Biochemist: The target is the 5'-nucleotidase SurE, with this sequence: MRILCTNDDGIHAPGLKVVEEIARALSDDVWVVAPELDQSGVSHSLSLNDPLRLREVGPRHFAVRGTPTDCVIMGARHILGTKPPDLVLSGVNKGRNVAEDVVYSGTIAGALEGTILGLPSFALSQEFSVETRERPPWDTARTFGPDILRKVMAAGIPKETVINVNFPSCAPEDVLGIRVTRQGKRNLGFLRIDERRDGRNNPYFWIGFERAAMMDTPAEGTDLAALRERYVSVTPLRLDRTNEAFSEALGAALK

The starting binder is a nanobody of 125 residues: QVQLVESGGGSVQAGGSLRLSCAASGQVFLIMAMGWFRQAPGKEREGVAALGVFLSKTYYADSVKGRFTVSLDNAKNTVYLQMNSLKPEDTALYYCAAGERNKKNLLDPSNYDYWGQGTQVTVSA

The two are predicted to dock like this:
């Protein structure tokens, strides 16, 4: 089984070593293609107007001046073009990717691109706390990742489905279980813009959330709820954004 | 939902050995723990041996330590109980169990969500 690993944190990120270790628990045929620089917050961006630069940084390890999406395309169609990968792993991200994060996440974008190319694909993210910001509990991803991947693949991943896995901010021993979840929703009523002034009295701005709002109880069965309760969250996300249920209602209404 | 099927029970003379197997099917990636329990006629079900699926820790009742070994073949979703130096006191109906939650006492039957039908082990003097 040939596995392509990528991330959005960059070729030197600690979490990339973790996803490579997870991949090596499944197969010896592991290839790493990752951005040369941190690509957090680029969403599903694709580099169409700038040339991509490729650099081999070690055996089966490549850095791309581009986005996670660019890395997956270059990995699957150029570097591994004669023998394409069987599996795409994007992660392990430093920080969770849940709820509306899935729209912005370069980690999820890498996995989505694998799915677009017709490959089974997983996005893997490790939550951390204020206390573990500098040393995320990577052992939780290491411990649970391989078996979750094996068993989800054995169950069969439908076409145009990407699997989003989030590991809770605790040691492996403190994980309560594994849950299949739906994408949660944050209360955006607490979104705020902080205006500040520099030493020359020029304004600058931060986008943030009220701390109290971020402590609201998440809806049951969501990725947010699972992580709060120290469960590993496994969320199947579909690529096709069509709301089929409402399409039927619209069809009836327009007759 | 998880289904458990035990096999390997039978009759053996004291000092003999048996190997029990328990194959898990269904939503097996949800399983955090697997264990073996037994019930002799007129007695309550008791924990024999158990393991954490992800944490590689094993637990044994004092009465079986050194004689029984629990192990997991994760690729086959199968837990085994190797029973050596069997005694007549080991005669019981042996059950496989699986739990979806990480619990402190894995030999407590109340911590398990799924149960097999049981396989009989009979040890003659």
């Amino acid at each position: 089984m040939r596995i392509l690993c990528t991330n959005d944190d960059g070729i030197h990120a600690p979490g990339l070593k973790v996803v490579e270790e997870i991949a090596r628990a499944l197969s010896d045929d592991v290839w790493v293609v990752a951005p040369e620089l941190d690509q957090s917050g680029v969403s599903h961006s694709l580099s169409l107007n700038d040339p991509l630069r490729l650099r081999e940084v070690g055996p089966r390890h490549f850095a791309v001046r581009g986005t996670p999406t660019d890395c997956v395309i270059m990995g699957a169609r150029h570097i591994l073009g004669t023998k394409p990968p069987d599996l795409v792993l994007s992660g392990v991200n430093k920080g969770r990717n849940v709820a509306e994060d899935v729209v912005y996440s370069g980690t999820i974008a890498g996995a989505l691109e694998g799915t677009i190319l017709g490959l089974p694909s997983f996005a893997l993210s490790q939550e951390f706390s204020v206390e573990t910001r500098e040393r995320p509990p990577w052992d939780t991803a290491r411990t649970f990742g391989p078996d979750i991947l094996r068993k989800v693949m054995a169950a069969g991943i439908p076409k145009e489905t990407v699997i989003n896995v989030n590991f809770p901010s605790c040691a492996p021993e403190d994980v309560l279980g594994i849950r299949v979840t739906r994408q949660g929703k944050r209360n955006l009523g607490f979104l705020r813009i902080d205006e500040r002034r520099d030493g020359r009295n020029n304004p600058y701005f931060w986008i943030g959330f009220e701390r109290a709002a971020m402590m609201d109880t998440p809806a049951e069965g969501t990725d947010l709820a699972a992580l709060r309760e120290r469960y590993v969250s496994v969320t199947p996300l579909r690529l096709d954004r069509t709301n089929e249920a409402f399409s039927e209602a619209l069809g009836a209404a327009l007759k | 939902q998880v289904q458990l099927v035990e096999s390997g029970g039978g009759s053996v003379q004291a000092g003999g050995s048996l190997r029990l197997s328990c194959a898990a099917s269904g939503q097996v990636f949800l399983i955090m723990a697997m264990g073996w329990f037994r019930q002799a006629p007129g007695k309550e079900r008791e924990g024999v041996a158990a393991l954490g699926v992800f944490l590689s820790k094993t637990y044994y009742a004092d009465s079986v330590k050194g004689r029984f070994t629990v192990s997991l073949d994760n690729a086959k979703n199968t837990v085994y109980l190797q029973m050596n130096s069997l005694k007549p006191e080991d005669t019981a109906l042996y059950y496989c169990a699986a739990g979806e939650r990480n619990k402190k006492n894995l030999l407590d039957p109340s911590n398990y969500d799924y149960w097999g039908q049981g396989t009989q082990v009979t040890v003659s003097a």

Where do they meet?

Structural biologist: The structures and outcomes here are all computational predictions, not measurements. Numbering is sequential along each chain rather than by an antibody scheme, and residues numbered above 125 are the target's.

The site combines a helical surface bearing Phe144, Asp147 and Lys151 with a stretch from Pro172 through a loop into the strand at Ile178 to Val180. In the binder's CDR1, Val28 and Phe29 rest against Lys151, Phe29 and Leu30 meet the strand, and Met32 lies against Phe144 and Gly177. In CDR2, Phe54 spans helix and strand, while Leu55 covers Pro172 and Glu173. Framework Asn74 hydrogen-bonds to Asp147 and Lys151. In CDR3, Arg101 hydrogen-bonds to Tyr231, and Asn102 to the backbone around Val175.

Biochemist: What does Met32Asn + Asn102Gln do to the starting binder?

Structural biologist: It is predicted to be very harmful. Binder Asn102 hydrogen-bonds to the backbone of target Glu173 and Val175 and pairs main chain to main chain with Leu176. Glutamine's extra methylene could misalign that arrangement, while Asn32 offers a short polar group where methionine meets Phe144. The variant cannot be placed reliably, so both explanations are inferences.

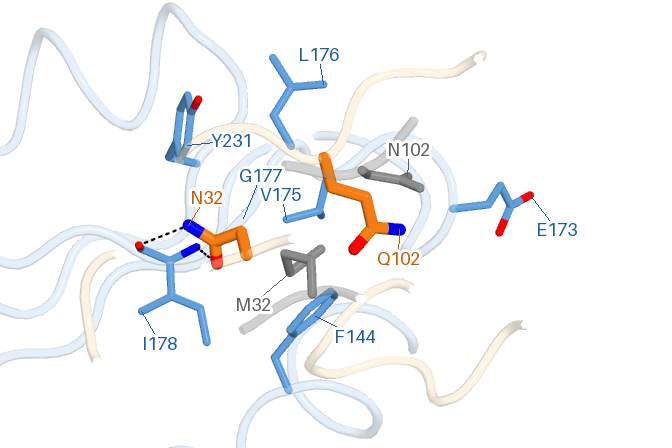
Met32Asn + Asn102Gln near target Phe144, Glu173, Val175 and Leu176, with old side chains gray, new ones orange and target residues blue. The close-ups each come from a single predicted structure, whose polar contacts are dashed; some don't hold up in repeat predictions, and the text doesn't count them.

Biochemist: And Phe29Lys + Asn102Ser?

Structural biologist: The modelled interface deteriorates sharply, leaving no dependable binding geometry. Lysine brings a charge to where the binder's Phe29 touches target Ile178, Val180 and the positive Lys151. Serine may be too short for the bonds asparagine makes. Either could be responsible, and the starting design remains the current lead.

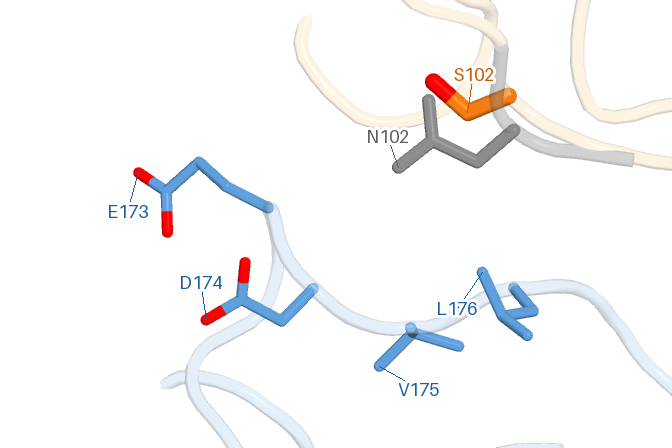
Asn102Ser, overlaid on the earlier pose, beside target Glu173 to Leu176.

Biochemist: How about Leu30Met + Phe54Tyr?

Structural biologist: That pair is predicted to be helpful, and both changes carry forward. Binder Tyr54 keeps the ring's contacts with target Phe144, Asp147 and Ile178 and adds Ile148. Met30 only grazes the strand, where leucine sat against Ile178. The contacts point toward tyrosine, whose ring and hydroxyl may suit this partly polar surface, but its effect is not isolated.

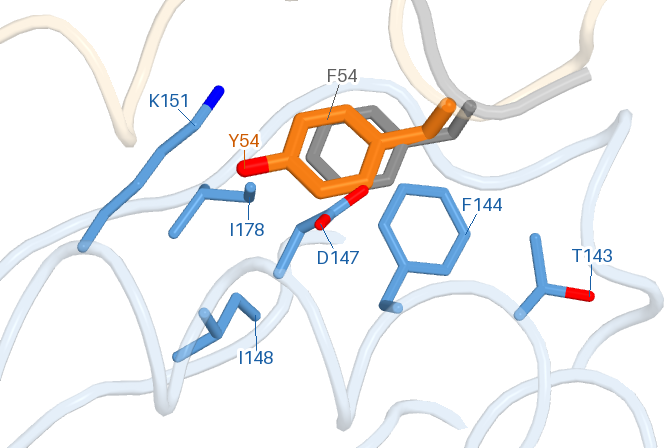
Phe54Tyr among target Phe144, Asp147, Ile148 and Ile178.

Biochemist: What happens with Phe29Leu + Met30Glu on top of that?

Structural biologist: The modelled interface improves, making this the current lead. Binder Leu29 retains target Lys151 and Ile178, gives up Val180, and reaches Ile148, Val152 and Val234, suggesting a good fit in the hydrophobic patch between helix and strands. Glu30 replaces methionine's glancing touch with packing against Ile178 and Arg179 and a hydrogen bond to the Val180 backbone. Target Lys151 also gains contact with binder Tyr54 and a hydrogen bond from Asn77.

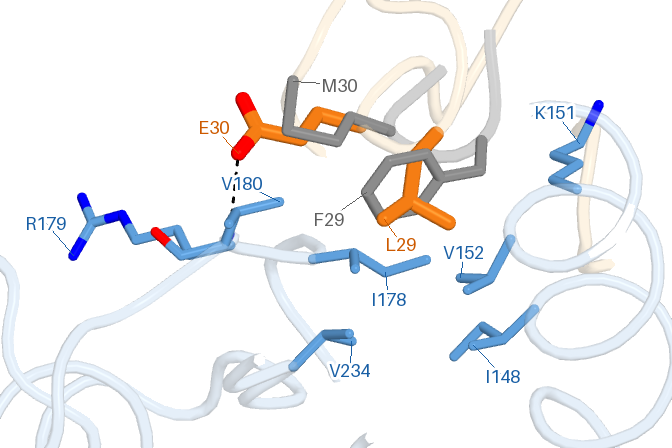
Phe29Leu + Met30Glu with target Ile148, Val152, Ile178 to Val180 and Val234.

Biochemist: What about Leu29Val + Tyr54Val?

Structural biologist: The prediction is that it is very harmful, and no reliable pose emerges. Binder Leu29 and Tyr54 both bridge from the target helix to Ile178. Valine is hydrophobic too, but it is short and branches near the backbone, so it plausibly lacks the reach at one or both positions.

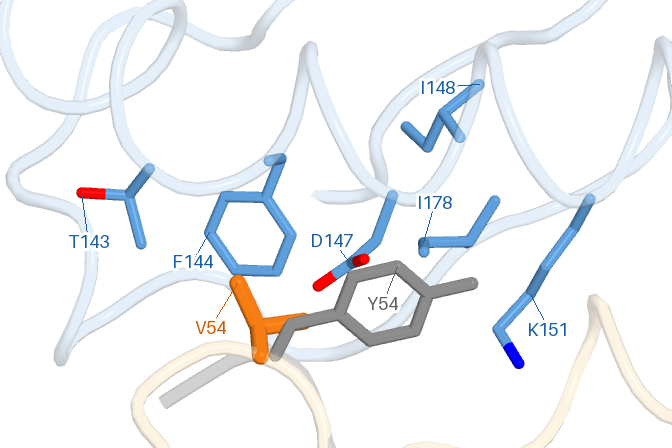
Tyr54Val, overlaid on the earlier pose, near target Phe144, Asp147, Lys151 and Ile178.

Biochemist: And Glu30Tyr + Leu55Phe?

Structural biologist: Here the modelled interface deteriorates. Binder Tyr30 lies along the target strand but lacks glutamate's hydrogen bond to Val180. Phe55 keeps Pro172 and trades Phe144 for Thr143 and Glu173. Meanwhile Leu29 loses Val152 and Val234, and Tyr54 loses Lys151, so the larger rings may unseat their neighbours.

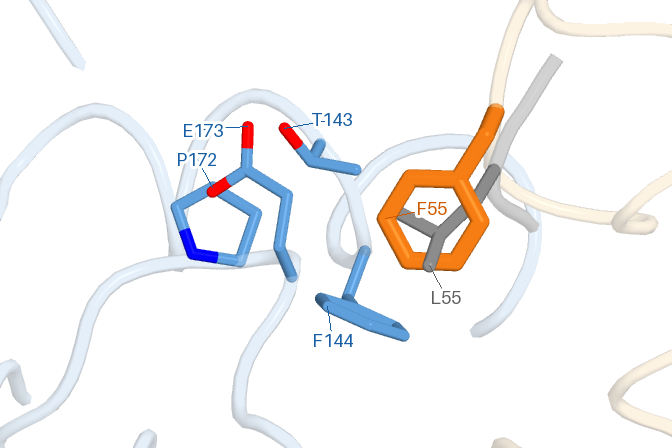
Leu55Phe beside target Thr143, Phe144, Pro172 and Glu173.

Biochemist: How does Leu29Phe + Tyr54Pro + Leu55Ile fare?

Structural biologist: It is predicted to be severely harmful, with no trustworthy placement. Proline removes the binder ring that covers target Phe144 and Ile178 and constrains the CDR2 backbone, making it a natural suspect. However, the leucines facing Val152 and Pro172 change too, so the cause stays unresolved.

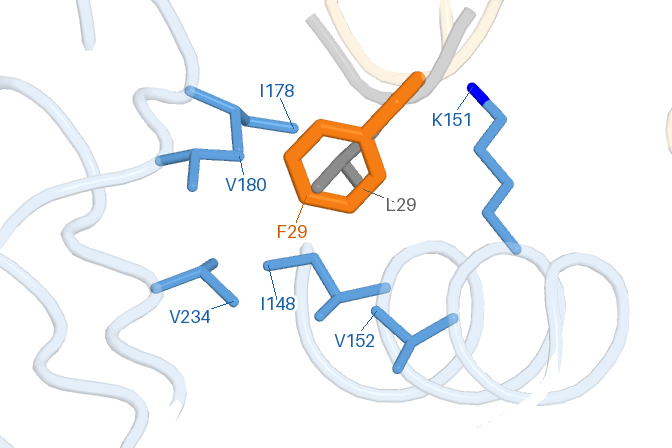
Leu29Phe among target Ile148, Val152, Ile178, Val180 and Val234.

Biochemist: What comes of Leu29Val + Glu30Val + Asn102Glu?

Structural biologist: The modelled interface deteriorates greatly. The binder shifts, and none of the new residues holds a consistent contact, whereas their predecessors engage the target's hydrophobic patch, strand and loop. Valine's side chain cannot hydrogen-bond, and glutamate lacks asparagine's amide donor, so several attachments may fail together.

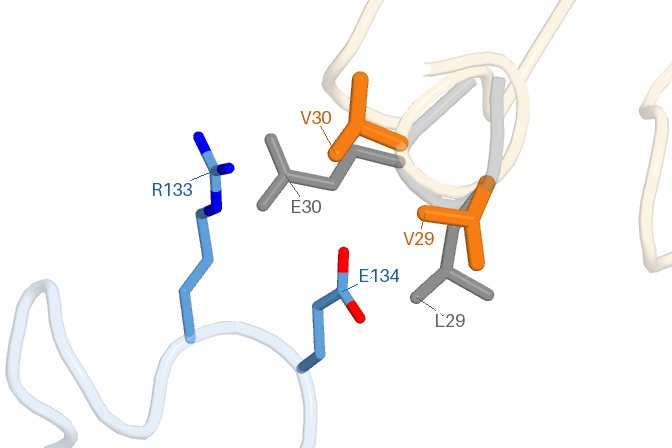
Leu29Val + Glu30Val near target Arg133 and Glu134, with the old binder overlaid on the variant's pose.

Biochemist: And Val53Ala + Asn102Lys?

Structural biologist: This variant is predicted to be very harmful. The binder moves, Ala53 loses valine's faint contact with target Asp147 and Lys151, and Lys102 merely brushes Glu229 instead of bonding to the backbone around Val175. Losing Asn102 seems the likelier cause, given how lightly Val53 touches the target.

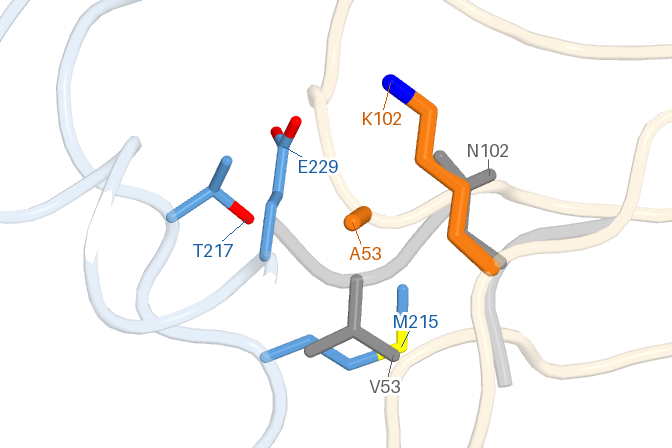
Val53Ala + Asn102Lys with target Met215, Thr217 and Glu229, the old binder overlaid on the variant's pose.

Biochemist: What does Glu30Leu + Leu55Gln do?

Structural biologist: It is predicted to be harmless but brings no gain, so the current lead stays. Binder Leu30 keeps target Ile178 without the Val180 hydrogen bond, and Gln55 lets go of Phe144 and Pro172. Leu29 loses some packing, while Tyr54 exchanges Lys151 for Thr143. The contacts don't explain why so much loss is tolerated, but neither Glu30 nor Leu55 appears essential.

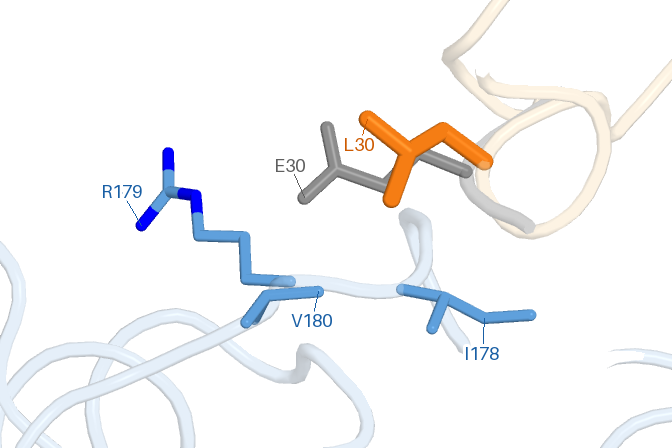
Glu30Leu beside target Ile178, Arg179 and Val180.

Biochemist: How about Leu29Phe + Met32Trp?

Structural biologist: The modelled interface deteriorates badly. Yet both binder positions keep their partners, with Phe29 adding target Val180 and Trp32 adding Val175. Glu30 loses Ile178, but binder Arg101 also ceases to sit near the like-charged Arg179. These contacts don't account for so large a decline. Crowding around Ile178 is one possibility, since touching more residues need not mean fitting better.

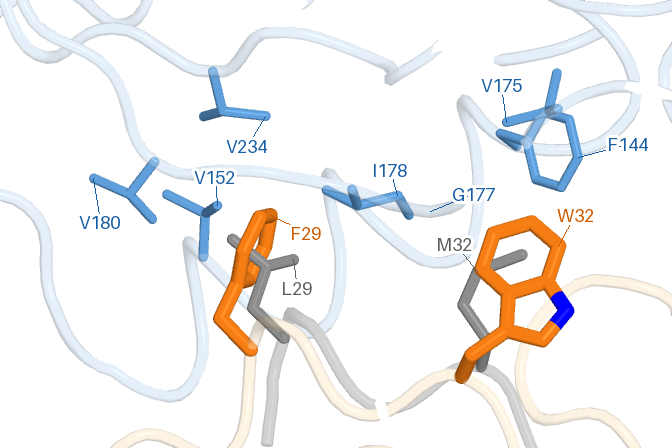
Leu29Phe + Met32Trp with target Phe144, Val175, Ile178 and Val180.

Biochemist: And Ser56Gly + Gly99Ala + Glu100Leu?

Structural biologist: Together they are predicted to be helpful, and all three join the current lead. Binder positions 56 and 99 have no consistent target contact before or after, and Leu100 skims Leu176 and Gly177 just as glutamate does. Glu30 even loses its packing against Ile178, so the contacts offer no explanation. Altered loop preferences, or removal of a charge near Leu176, might contribute.

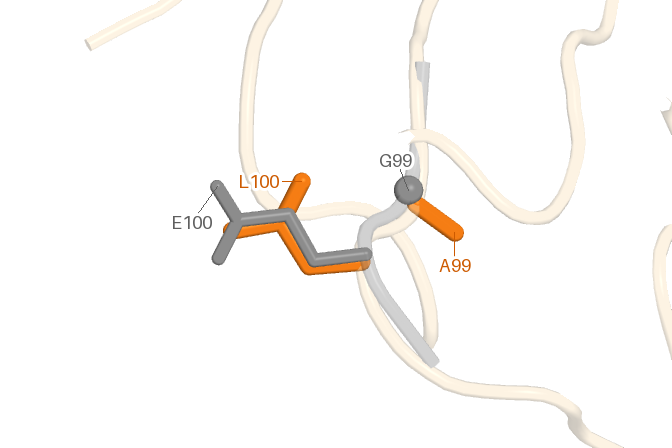
Gly99Ala + Glu100Leu in the binder, with no target residue close enough to be drawn.

Biochemist: What happens with Leu29Phe + Tyr54Met?

Structural biologist: That combination is predicted to be highly harmful, and the binder has no convincing placement. Flexible methionine may be a poor substitute for a flat ring against target Phe144 and Ile178. Phe29 is compatible with the starting pose, which directs suspicion toward position 54, though losing leucine's fit near Val152 could also matter.

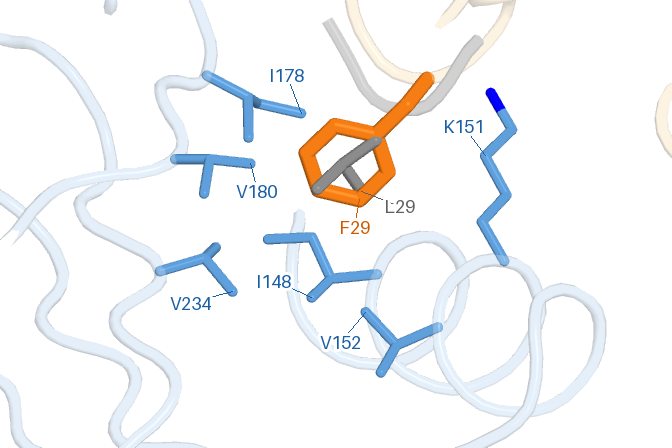
Leu29Phe near target Ile148, Lys151, Val152, Ile178 and Val234.

Biochemist: And Tyr54Thr + Leu55Ile?

Structural biologist: With these, the modelled interface deteriorates. Binder Thr54 touches target Thr143 and Phe144 but misses tyrosine's other partners, Asp147, Lys151 and Ile178. Ile55 retains Glu173 while losing Phe144 and Pro172, and the bond from binder Asn74 to Lys151 disappears. The beta-branched pair seems unable to cover the same surface.

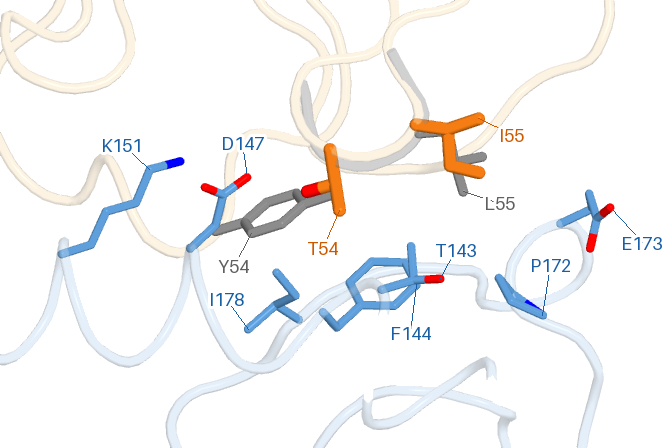
Tyr54Thr + Leu55Ile with target Thr143, Phe144, Pro172, Glu173 and Ile178.

Biochemist: What about Tyr54Asp + Leu100His?

Structural biologist: It is predicted to be very harmful, so the current lead stands. No reliable pose is available, but aspartate would replace the binder's ring with a negative charge near target Asp147 and the nonpolar Phe144 and Ile178. His100 replaces a residue that hardly reaches the target loop, though an indirect effect remains possible.

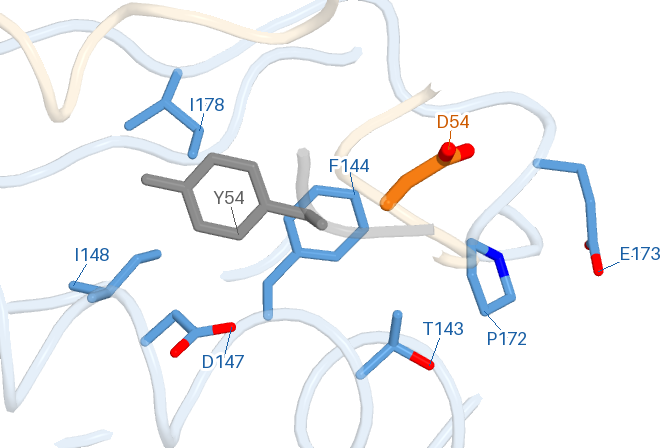
Tyr54Asp, overlaid on the earlier pose, near target Phe144, Asp147, Ile148 and Ile178.

Biochemist: Which design comes out best overall?

Structural biologist: The one carrying Phe29Leu + Leu30Glu + Phe54Tyr + Ser56Gly + Gly99Ala + Glu100Leu. Its interface is confidently predicted and far better than the modelled starting one. Its sequence is: QVQLVESGGGSVQAGGSLRLSCAASGQVLEIMAMGWFRQAPGKEREGVAALGVYLGKTYYADSVKGRFTVSLDNAKNTVYLQMNSLKPEDTALYYCAAALRNKKNLLDPSNYDYWGQGTQVTVSA

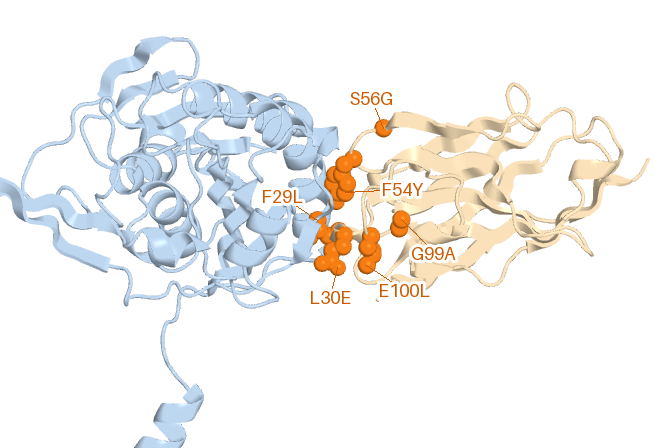
The whole final complex, with the target pale blue, the binder pale orange and side chains that differ from the start as orange spheres.

Biochemist: So what does this target want from a binder?

Structural biologist: The predictions favor hydrophobic packing between its helix and the Ile178 strand, flanked by hydrogen bonds. No change appears alone, so individual preferences are inferred. On the binder, they favor leucine at 29 for the patch around target Val152, methionine at 32 against Phe144, and an aromatic ring at 54, with tyrosine in the best design. Asn102 supplies a short amide for the target backbone, Asn74 and Asn77 bond to the helix, and Arg101 bonds to Tyr231.

Binder positions 30 and 55 look more forgiving, accepting glutamate with leucine or leucine with glutamine, though not the aromatic pair tried. Gly56, Ala99 and Leu100 are favored as a set. The predictions argue against replacing Asn102, removing the ring at 54, putting valine or lysine at 29, or enlarging 29 and 32 together.